# Shaping a nanobody against ribosomal protein uS9

A tyrosine projects from a helix of the eukaryotic small ribosomal subunit protein uS9, offering a binder both a ring to lean on and a hydroxyl for hydrogen bonding. Beside it lies a strip of hydrophobic side chains, which our starting nanobody covers.

Target sequence: MPSKGPLQSVQVFGRKKTATAVAHCKRGNGLIKVNGRPLEMIEPRTLQYKLLEPVLLLGKERFAGVDIRVRVKGGGHVAQIYAIRQSISKALVAYYQKYICEFMACLVHIVRPISKN

Starting nanobody: QVQLVESGGGSVQAGGSLRLSCAASGSTSRINIYGWFRQAPGKEREGVAALERGLGLTYYADSVKGRFTVSLDNAKNTVYLQMNSLKPEDTALYYCAALASKYPYPYPEDESVYWGQGTQVTVSA

Structure prediction before any mutation:
Amino acid sequence: MPSKGPLQSVQVFGRKKTATAVAHCKRGNGLIKVNGRPLEMIEPRTLQYKLLEPVLLLGKERFAGVDIRVRVKGGGHVAQIYAIRQSISKALVAYYQKYICEFMACLVHIVRPISKN
Amino acid sequence: QVQLVESGGGSVQAGGSLRLSCAASGSTSRINIYGWFRQAPGKEREGVAALERGLGLTYYADSVKGRFTVSLDNAKNTVYLQMNSLKPEDTALYYCAALASKYPYPYPEDESVYWGQGTQVTVSA
């Protein structure tokens, strides 16, 4: 069922050493991509488990309603993996923090939105 | 349908503590957010604290940060507001509210807000 009004979305950053990952999270159907590729295709494969850690820790159902698209650059492969992992976790948290803030704002006059890091 | 019943209000001296409870019944599995709101005489209703059920994320108004804590007992479908270091300015009628919708995304047609009747909190100097 389509939503009327503005789409909820957030943008966050993950970093490790010189690697920087930018994650965009919006309402969606559970898609997670990094630089246009599925999460499962990210090298090195020996560290692929670390990319799945946010999904395992935060619960798969929490990701089912969002699409997360990550762009990563800089650093080496290992640093990029950690930056991506951080960005995915931050994106989900920021998305739901905005959801709480909008709930509080819609029911009363709330002058300040919830702060995110 | 969701029903909310608040309890735990009362009178206390400044510096004291109270714990409010909000028991939810009915279609409680559909609740995504529990919220606490308050309204003092002659003032607009204001948000106090909220808890997102899935991730356990919380929100606090600046005026209560560090003093109030929201928590949830999923087994009892009861949300609590622990209020410490109470001030006369905290005197108000406190309401529990719940947003019921299918997680993970809100649809306007799929979300409903439910309110309790409120419980009075009075803090004397």

Numbering runs sequentially along each chain, without an antibody scheme, making that tyrosine target Y99. The binder's I33, in the CDR1 loop, rests against target Y99, I100 and F103. CDR2 covers the stretch from target V93 to M104, framework F37 meets target F103 and M104, and E111 in CDR3 hydrogen-bonds to the tyrosine.

All structures and effects here are computed, with no experimental confirmation. Each design is made from, and compared with, the best one so far, called the template.

## 1. Y105N

The CDR3 substitution Y105N leaves computed binding about the same. Tyrosine only grazes target G28, whereas asparagine hydrogen-bonds to the backbone of target A64, and binder N32 now meets target Y99. A new hydrogen bond need not be a net gain, perhaps because its partners must first give up water. The template keeps Y105.

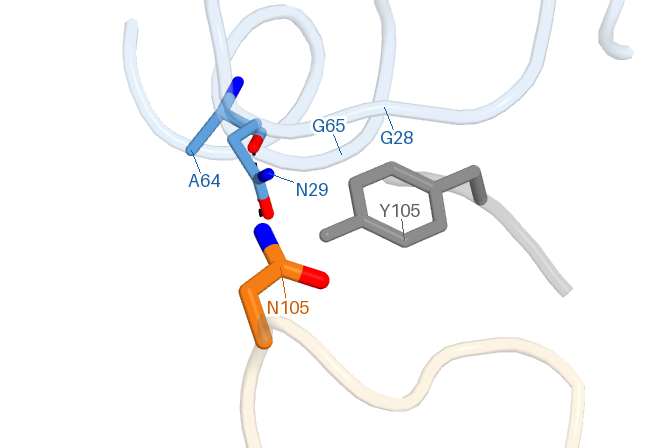
Y105N near target G28, N29, A64 and G65 (blue), with the old side chain (gray) laid onto the pose of the new one (orange). These views use one predicted model apiece and draw its polar contacts as dashes; a bond that most other predictions lack is treated as absent in the text.

## 2. P104Y

With P104Y, next door in CDR3, the calculation shows no clear preference. Proline lies against target A64, while tyrosine lies against target E61. The larger side chain seems to trade one contact for another of similar worth, and it is not adopted.

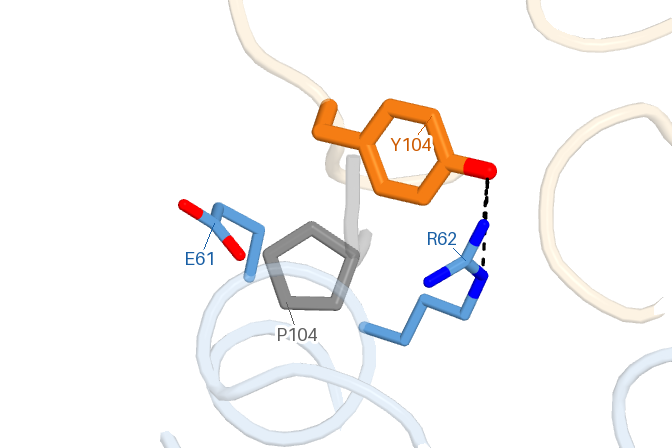
P104Y beside target E61 and R62, with the old binder laid onto the new pose.

## 3. S101T

Computed binding holds steady with S101T. Neither serine nor threonine at this CDR3 position makes lasting contact with the target, so the added methyl group probably has little to act on. Binder P108 picks up a contact with target R27, but the template stays as it is.

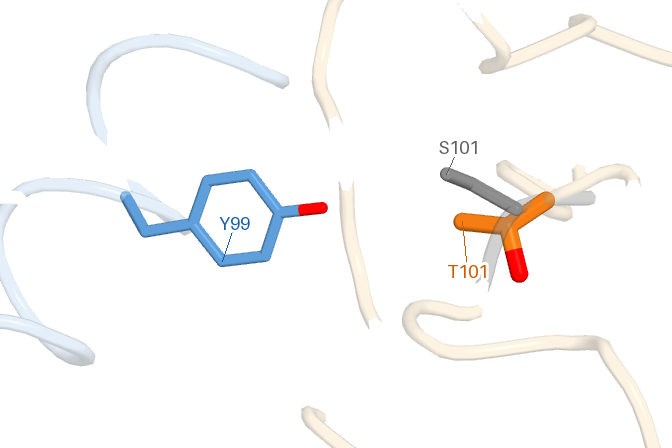
S101T shown with target Y99.

## 4. G35W and P106W

Combining G35W in CDR1 with P106W in CDR3 is disfavored by the calculation. In the template, G35 just brushes target F103 and P106 has no stable partner. The variant cannot be placed reliably, so there are no new contacts to interpret. Tryptophan may be too bulky for a glycine's place, but either substitution could be responsible, and both are dropped.

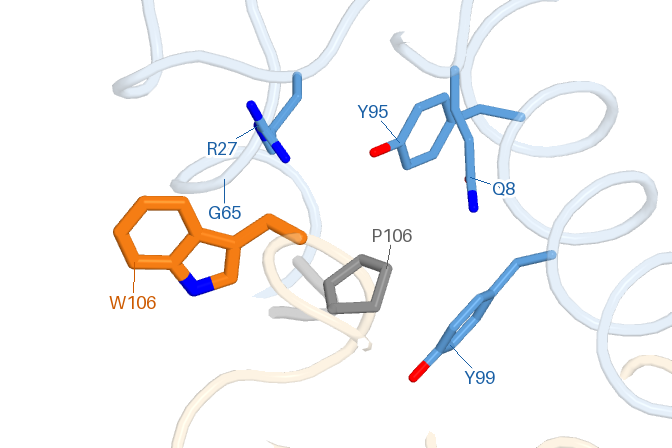
P106W laid onto the earlier design's pose, with target Q8, R27, G65, Y95 and Y99.

## 5. G54L

G54L adds a side chain in CDR2, and computed binding goes up. Glycine hardly reaches target R62. Leucine settles against target R62 and Y96, and its backbone hydrogen-bonds to that arginine. The carbon stem of an arginine and the face of a tyrosine are both suitable partners for leucine, which plausibly explains the gain.

Neighbors adjust too: binder E52 gains target Y96 and binder A50 gains target I100, while binder L57 releases target V93. G54L enters the template.

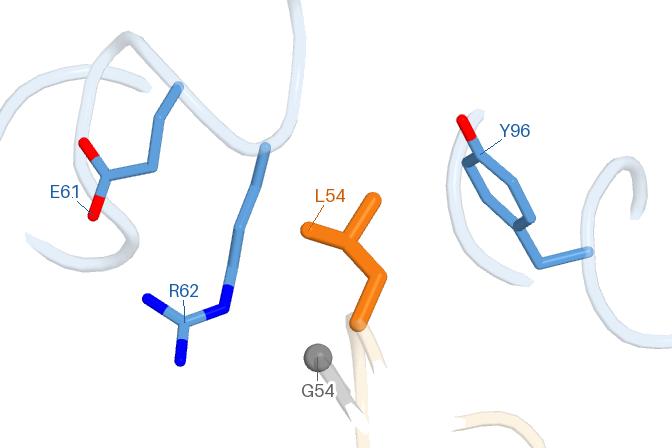
G54L with target E61, R62 and Y96.

## 6. L99Q

L99Q makes a CDR3 position polar, and computed binding goes down. The binder's leucine presses against target Y99 and F103. Glutamine still meets the phenylalanine but exchanges packing on the tyrosine for a hydrogen bond, while binder L54 loses target Y96. Covering these rings appears to be worth more here than the new bond. L99 stays.

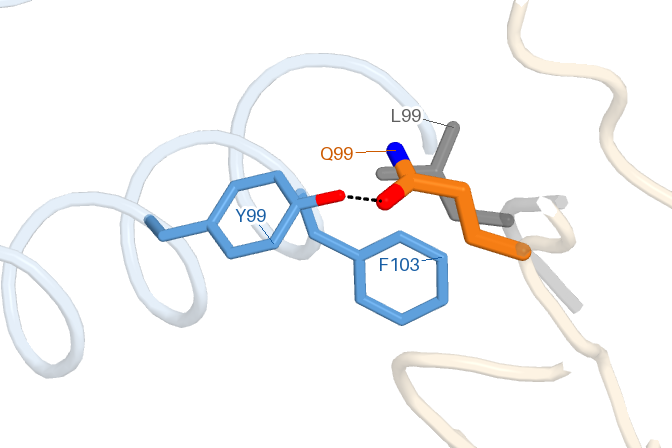
L99Q with target Y99 and F103.

## 7. L57R

The calculation disfavors L57R in CDR2. Leucine lies across target Y96 and Q97, whereas arginine leans on target V93 and hydrogen-bonds to target Q97. Target Y96 thus loses this partner, and it loses binder L54 too. Uncovering that ring is a likely cost, and the template retains leucine.

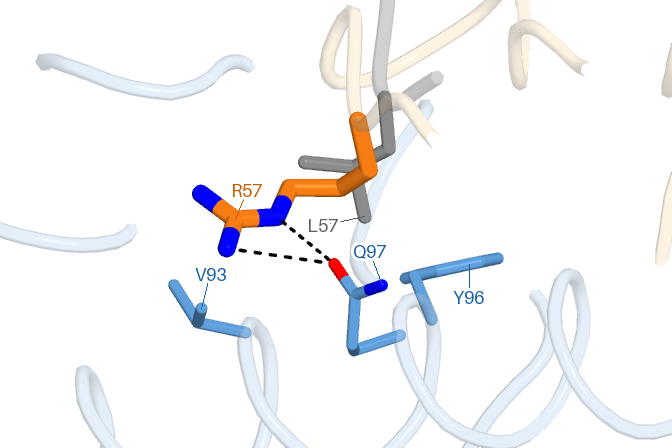
L57R alongside target V93, Y96 and Q97.

## 8. P106S and P108L

When P106S and P108L replace two CDR3 prolines, computed binding goes down. In the current template, P106 touches target A64 and P108 touches target R27. Serine finds no regular partner, while leucine moves onto target Y95 and Y99. Binder E111 also loses a salt bridge to target R27.

Proline restricts the backbone, so a looser loop may contribute, but the two effects cannot be separated. Neither substitution is kept.

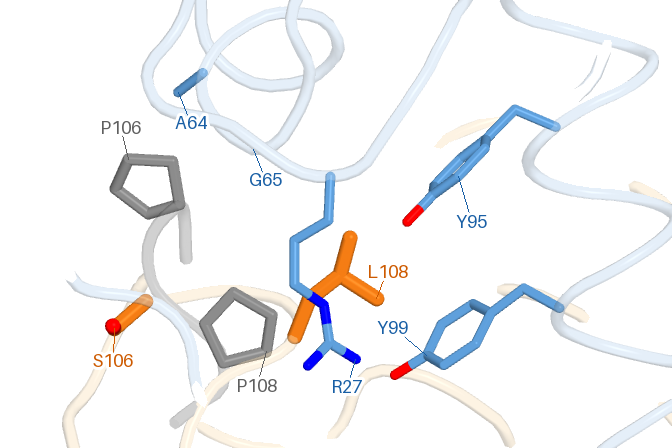
P106S and P108L with target R27, A64, G65, Y95 and Y99.

## 9. A50G

A50G removes a methyl group from CDR2 and is favored by the calculation. Alanine sits against target I100 and M104, which glycine only skims. The binder shifts, and its V113 gains contact with target F103. A reasonable inference is that the methyl group acts as a spacer, and removing it lets the surrounding surface fit better. The template now carries A50G and G54L.

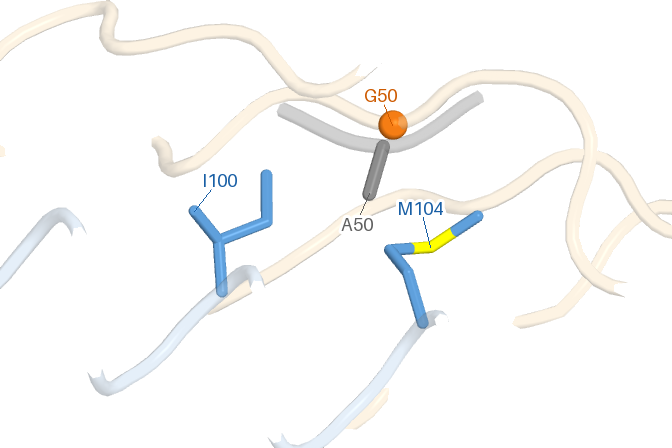
A50G facing target I100 and M104.

## 10. G50V

With G50V, computed binding goes down sharply. Glycine is already within grazing distance of target I100 and M104, and with valine no dependable arrangement of the complex emerges. If even alanine is less suitable than glycine, a branched side chain probably crowds the target helix. G50 remains.

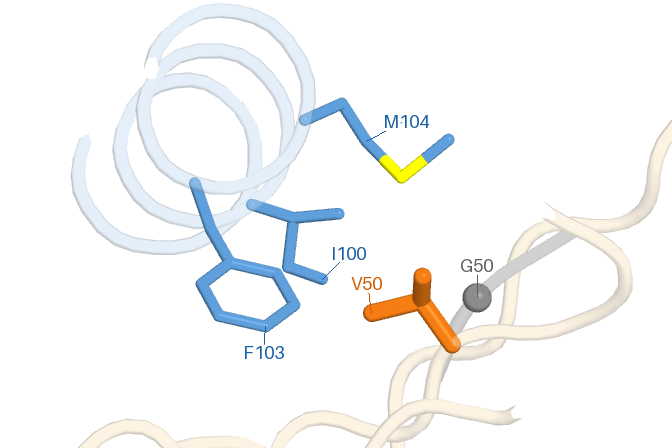
G50V with target I100, F103 and M104.

## 11. Y59V

The CDR2 substitution Y59V makes little difference to computed binding. Tyrosine spans target I100, C101 and M104, and valine keeps all but the cysteine. As the pose moves, binder L55 gains target V93 and binder F37 loses target F103. A smaller hydrophobic residue seems sufficient here, but it offers no advantage, so Y59 stays.

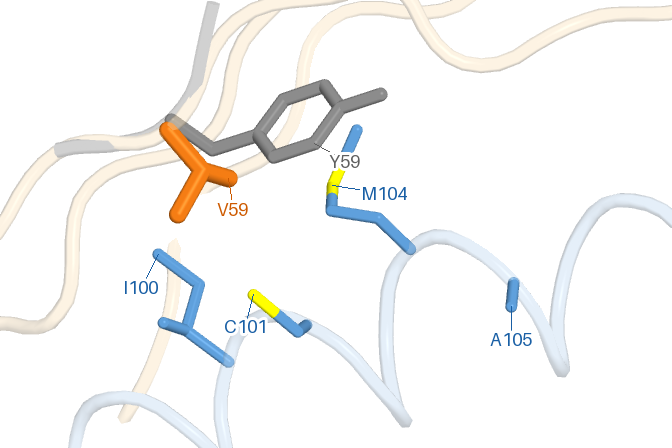
Y59V near target I100, C101, M104 and A105.

## 12. T58K

T58K, also in CDR2, is neither favored nor disfavored. Threonine hydrogen-bonds through its backbone to target Q97, while lysine makes only glancing contact with target Q97 and I100. That bond apparently contributes little on balance. The template is unchanged.

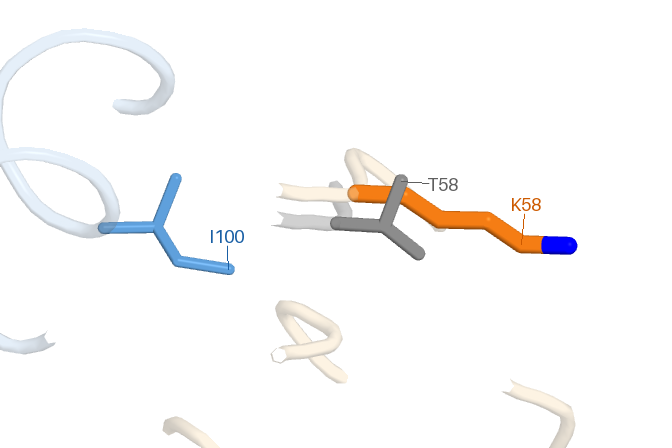
T58K beside target I100.

## 13. I33Y and S101E

Pairing I33Y in CDR1 with S101E in CDR3 is strongly disfavored. Tyrosine meets the same target residues as isoleucine, namely Y99, I100 and F103, but the binder moves and its N32 and L99 both lose hold of target Y99. Binder position 101 has no consistent contact before or after.

The larger ring may push its neighbors off the helix, although an effect of the added charge cannot be excluded. Both substitutions are discarded.

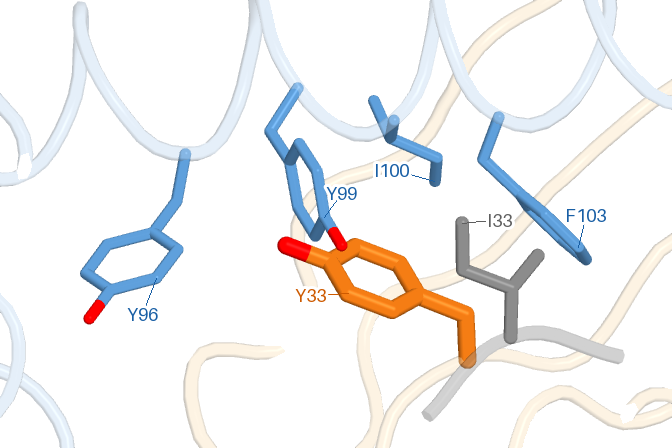
I33Y with target Y96, Y99, I100 and F103.

## 14. G50L

G50L sends computed binding far down. The light contact of glycine with target I100 and M104 gives way to a complex too uncertain to interpret. Alanine, valine and leucine all fare worse than glycine, which suggests that space matters more here than matching the hydrophobic surface opposite. The template keeps glycine.

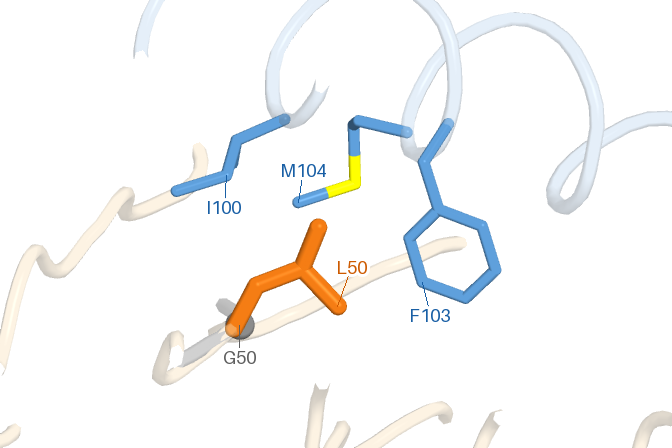
G50L with target I100, F103 and M104.

## 15. L99R and P108Y

With L99R and P108Y together in CDR3, computed binding goes up. Arginine preserves the leucine's contacts with target Y99 and F103. Where proline scarcely reaches target R27, tyrosine lies against target G5, P6 and Y99, and its backbone hydrogen-bonds to that of target K4.

Binder P106 also meets target K4, and binder Y105 bonds to the backbone of target E61, though binder N32 loses its hydrogen bond to target Y99. CDR3 now bridges the helix and the target's N-terminal loop. This design alone cannot divide the credit, and both substitutions enter the template.

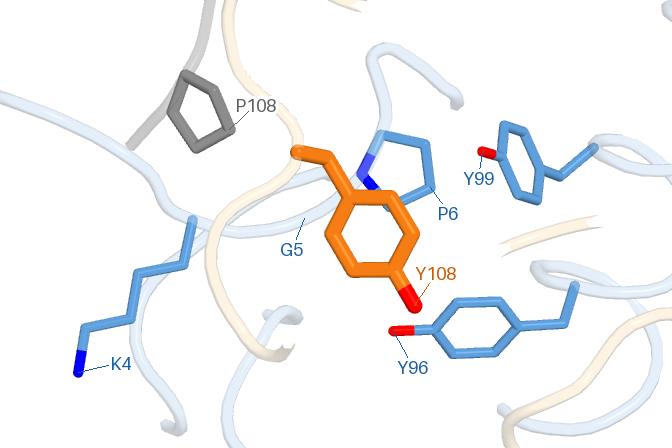
P108Y with target K4, G5, P6, Y96 and Y99, the old binder laid onto the new pose.

## 16. R99L

R99L restores leucine while leaving Y108 in place, and computed binding goes down. Arginine therefore contributes in this background. Both side chains touch target Y99 and F103, so their direct contacts do not explain the difference. The pose shifts, with binder E52 trading its packing on target Y96 and I100 for a salt bridge to target R62.

Arginine's flat, charged tip can attract aromatic rings, one possible advantage over leucine. Unlike glutamine in design 6, it also stays packed against both rings. R99 is retained.

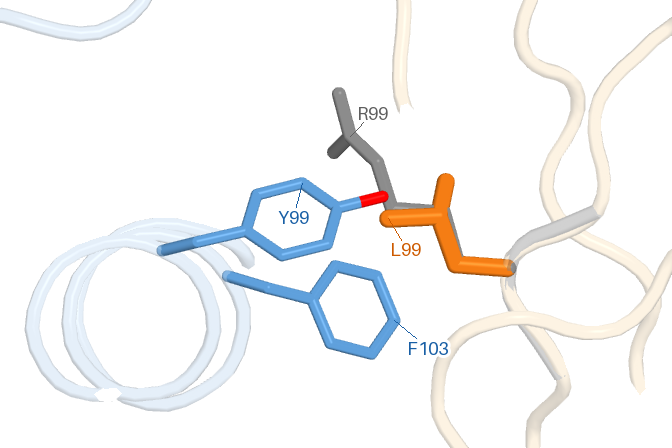
R99L with target Y99 and F103, the old binder laid onto the new pose.

## 17. L57P and Y108R

The calculation heavily disfavors L57P in CDR2 combined with Y108R in CDR3. Proline keeps target Y96 and Q97 but loses target V93. Arginine holds none of the tyrosine's contacts with target K4, G5, P6 and Y99, and in the shifted pose binder P106 and Y107 also leave target K4.

Releasing the N-terminal loop is a plausible cause, but proline may also strain the CDR2 backbone. Neither substitution is carried forward.

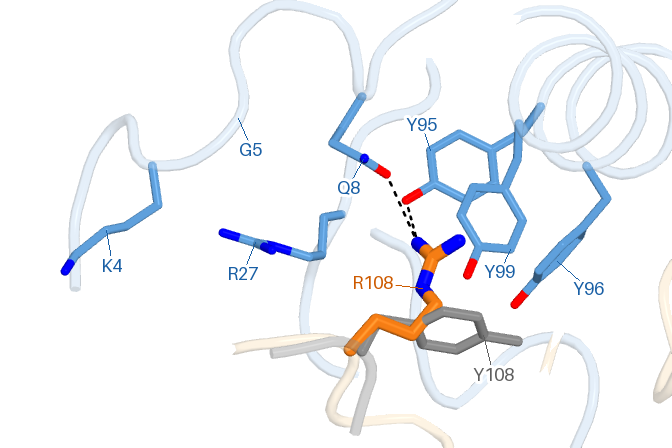
Y108R with target residues including K4, G5, R27, Y95 and Y99.

## 18. V113P

Computed binding goes down with V113P, near the end of CDR3. Proline keeps the valine's contact with target F103 and adds target L107, while binder D110 gains a hydrogen bond to target Y99. However, the pose changes: binder Y105 loses its bond to target E61, and binder P106 and Y107 part from target K4. A backbone constraint at the base of the loop may displace its tip. V113 stays.

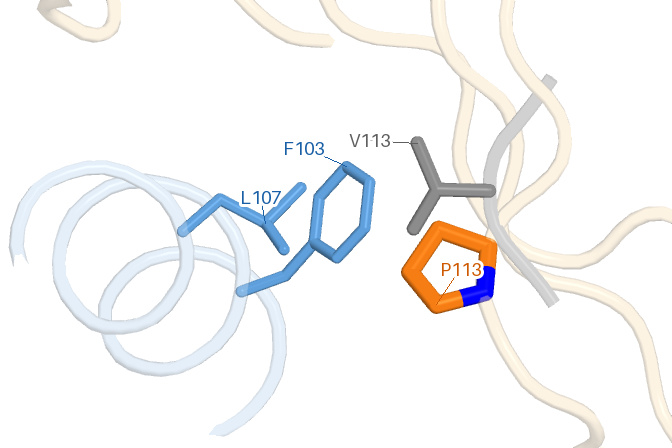
V113P beside target F103 and L107.

## The resulting nanobody

The best overall is design 15, which carries A50G, G54L, L99R and P108Y. Its computed binding is far above that of the starting nanobody, and its interface is predicted with confidence.

Final sequence: QVQLVESGGGSVQAGGSLRLSCAASGSTSRINIYGWFRQAPGKEREGVAGLERLLGLTYYADSVKGRFTVSLDNAKNTVYLQMNSLKPEDTALYYCAARASKYPYPYYEDESVYWGQGTQVTVSA

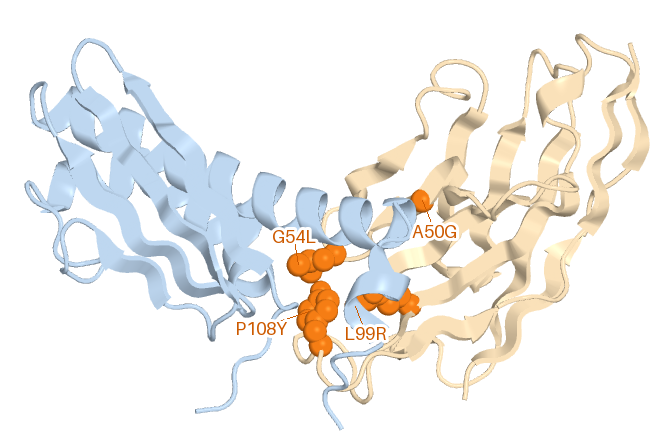
The whole final complex, with the target pale blue, the binder pale orange and the side chains that differ from the start as orange spheres.

## What this target wants from a binder

The predictions favor close, largely hydrophobic coverage of target Y96, Y99, I100, F103 and M104. Binder I33 and F37 supply part of it, and leucines at binder positions 54, 55 and 57 surround target Y96. At binder position 59, tyrosine and valine serve about equally. Binder position 50, opposite target I100 and M104, does best as glycine.

At binder position 99, facing target Y99 and F103, arginine is favored over leucine when Y108 is present, and leucine over glutamine in an earlier template. The favored CDR3 also reaches outward, with Y105 bonding to the target backbone around E61 and A64, and P106, Y107 and Y108 meeting the N-terminal loop at target K4. The separate contribution of Y108 remains unresolved.

The calculations argue against adding bulk at binder position 50 and against trading packing on the target's tyrosines for hydrogen bonds. Large aromatics at binder positions 33 and 35 are suspect, though tested only in paired substitutions. Both designs that introduce a proline, at binder position 57 or 113, are disfavored. A new local contact is best judged by what the rest of the interface gives up to make it.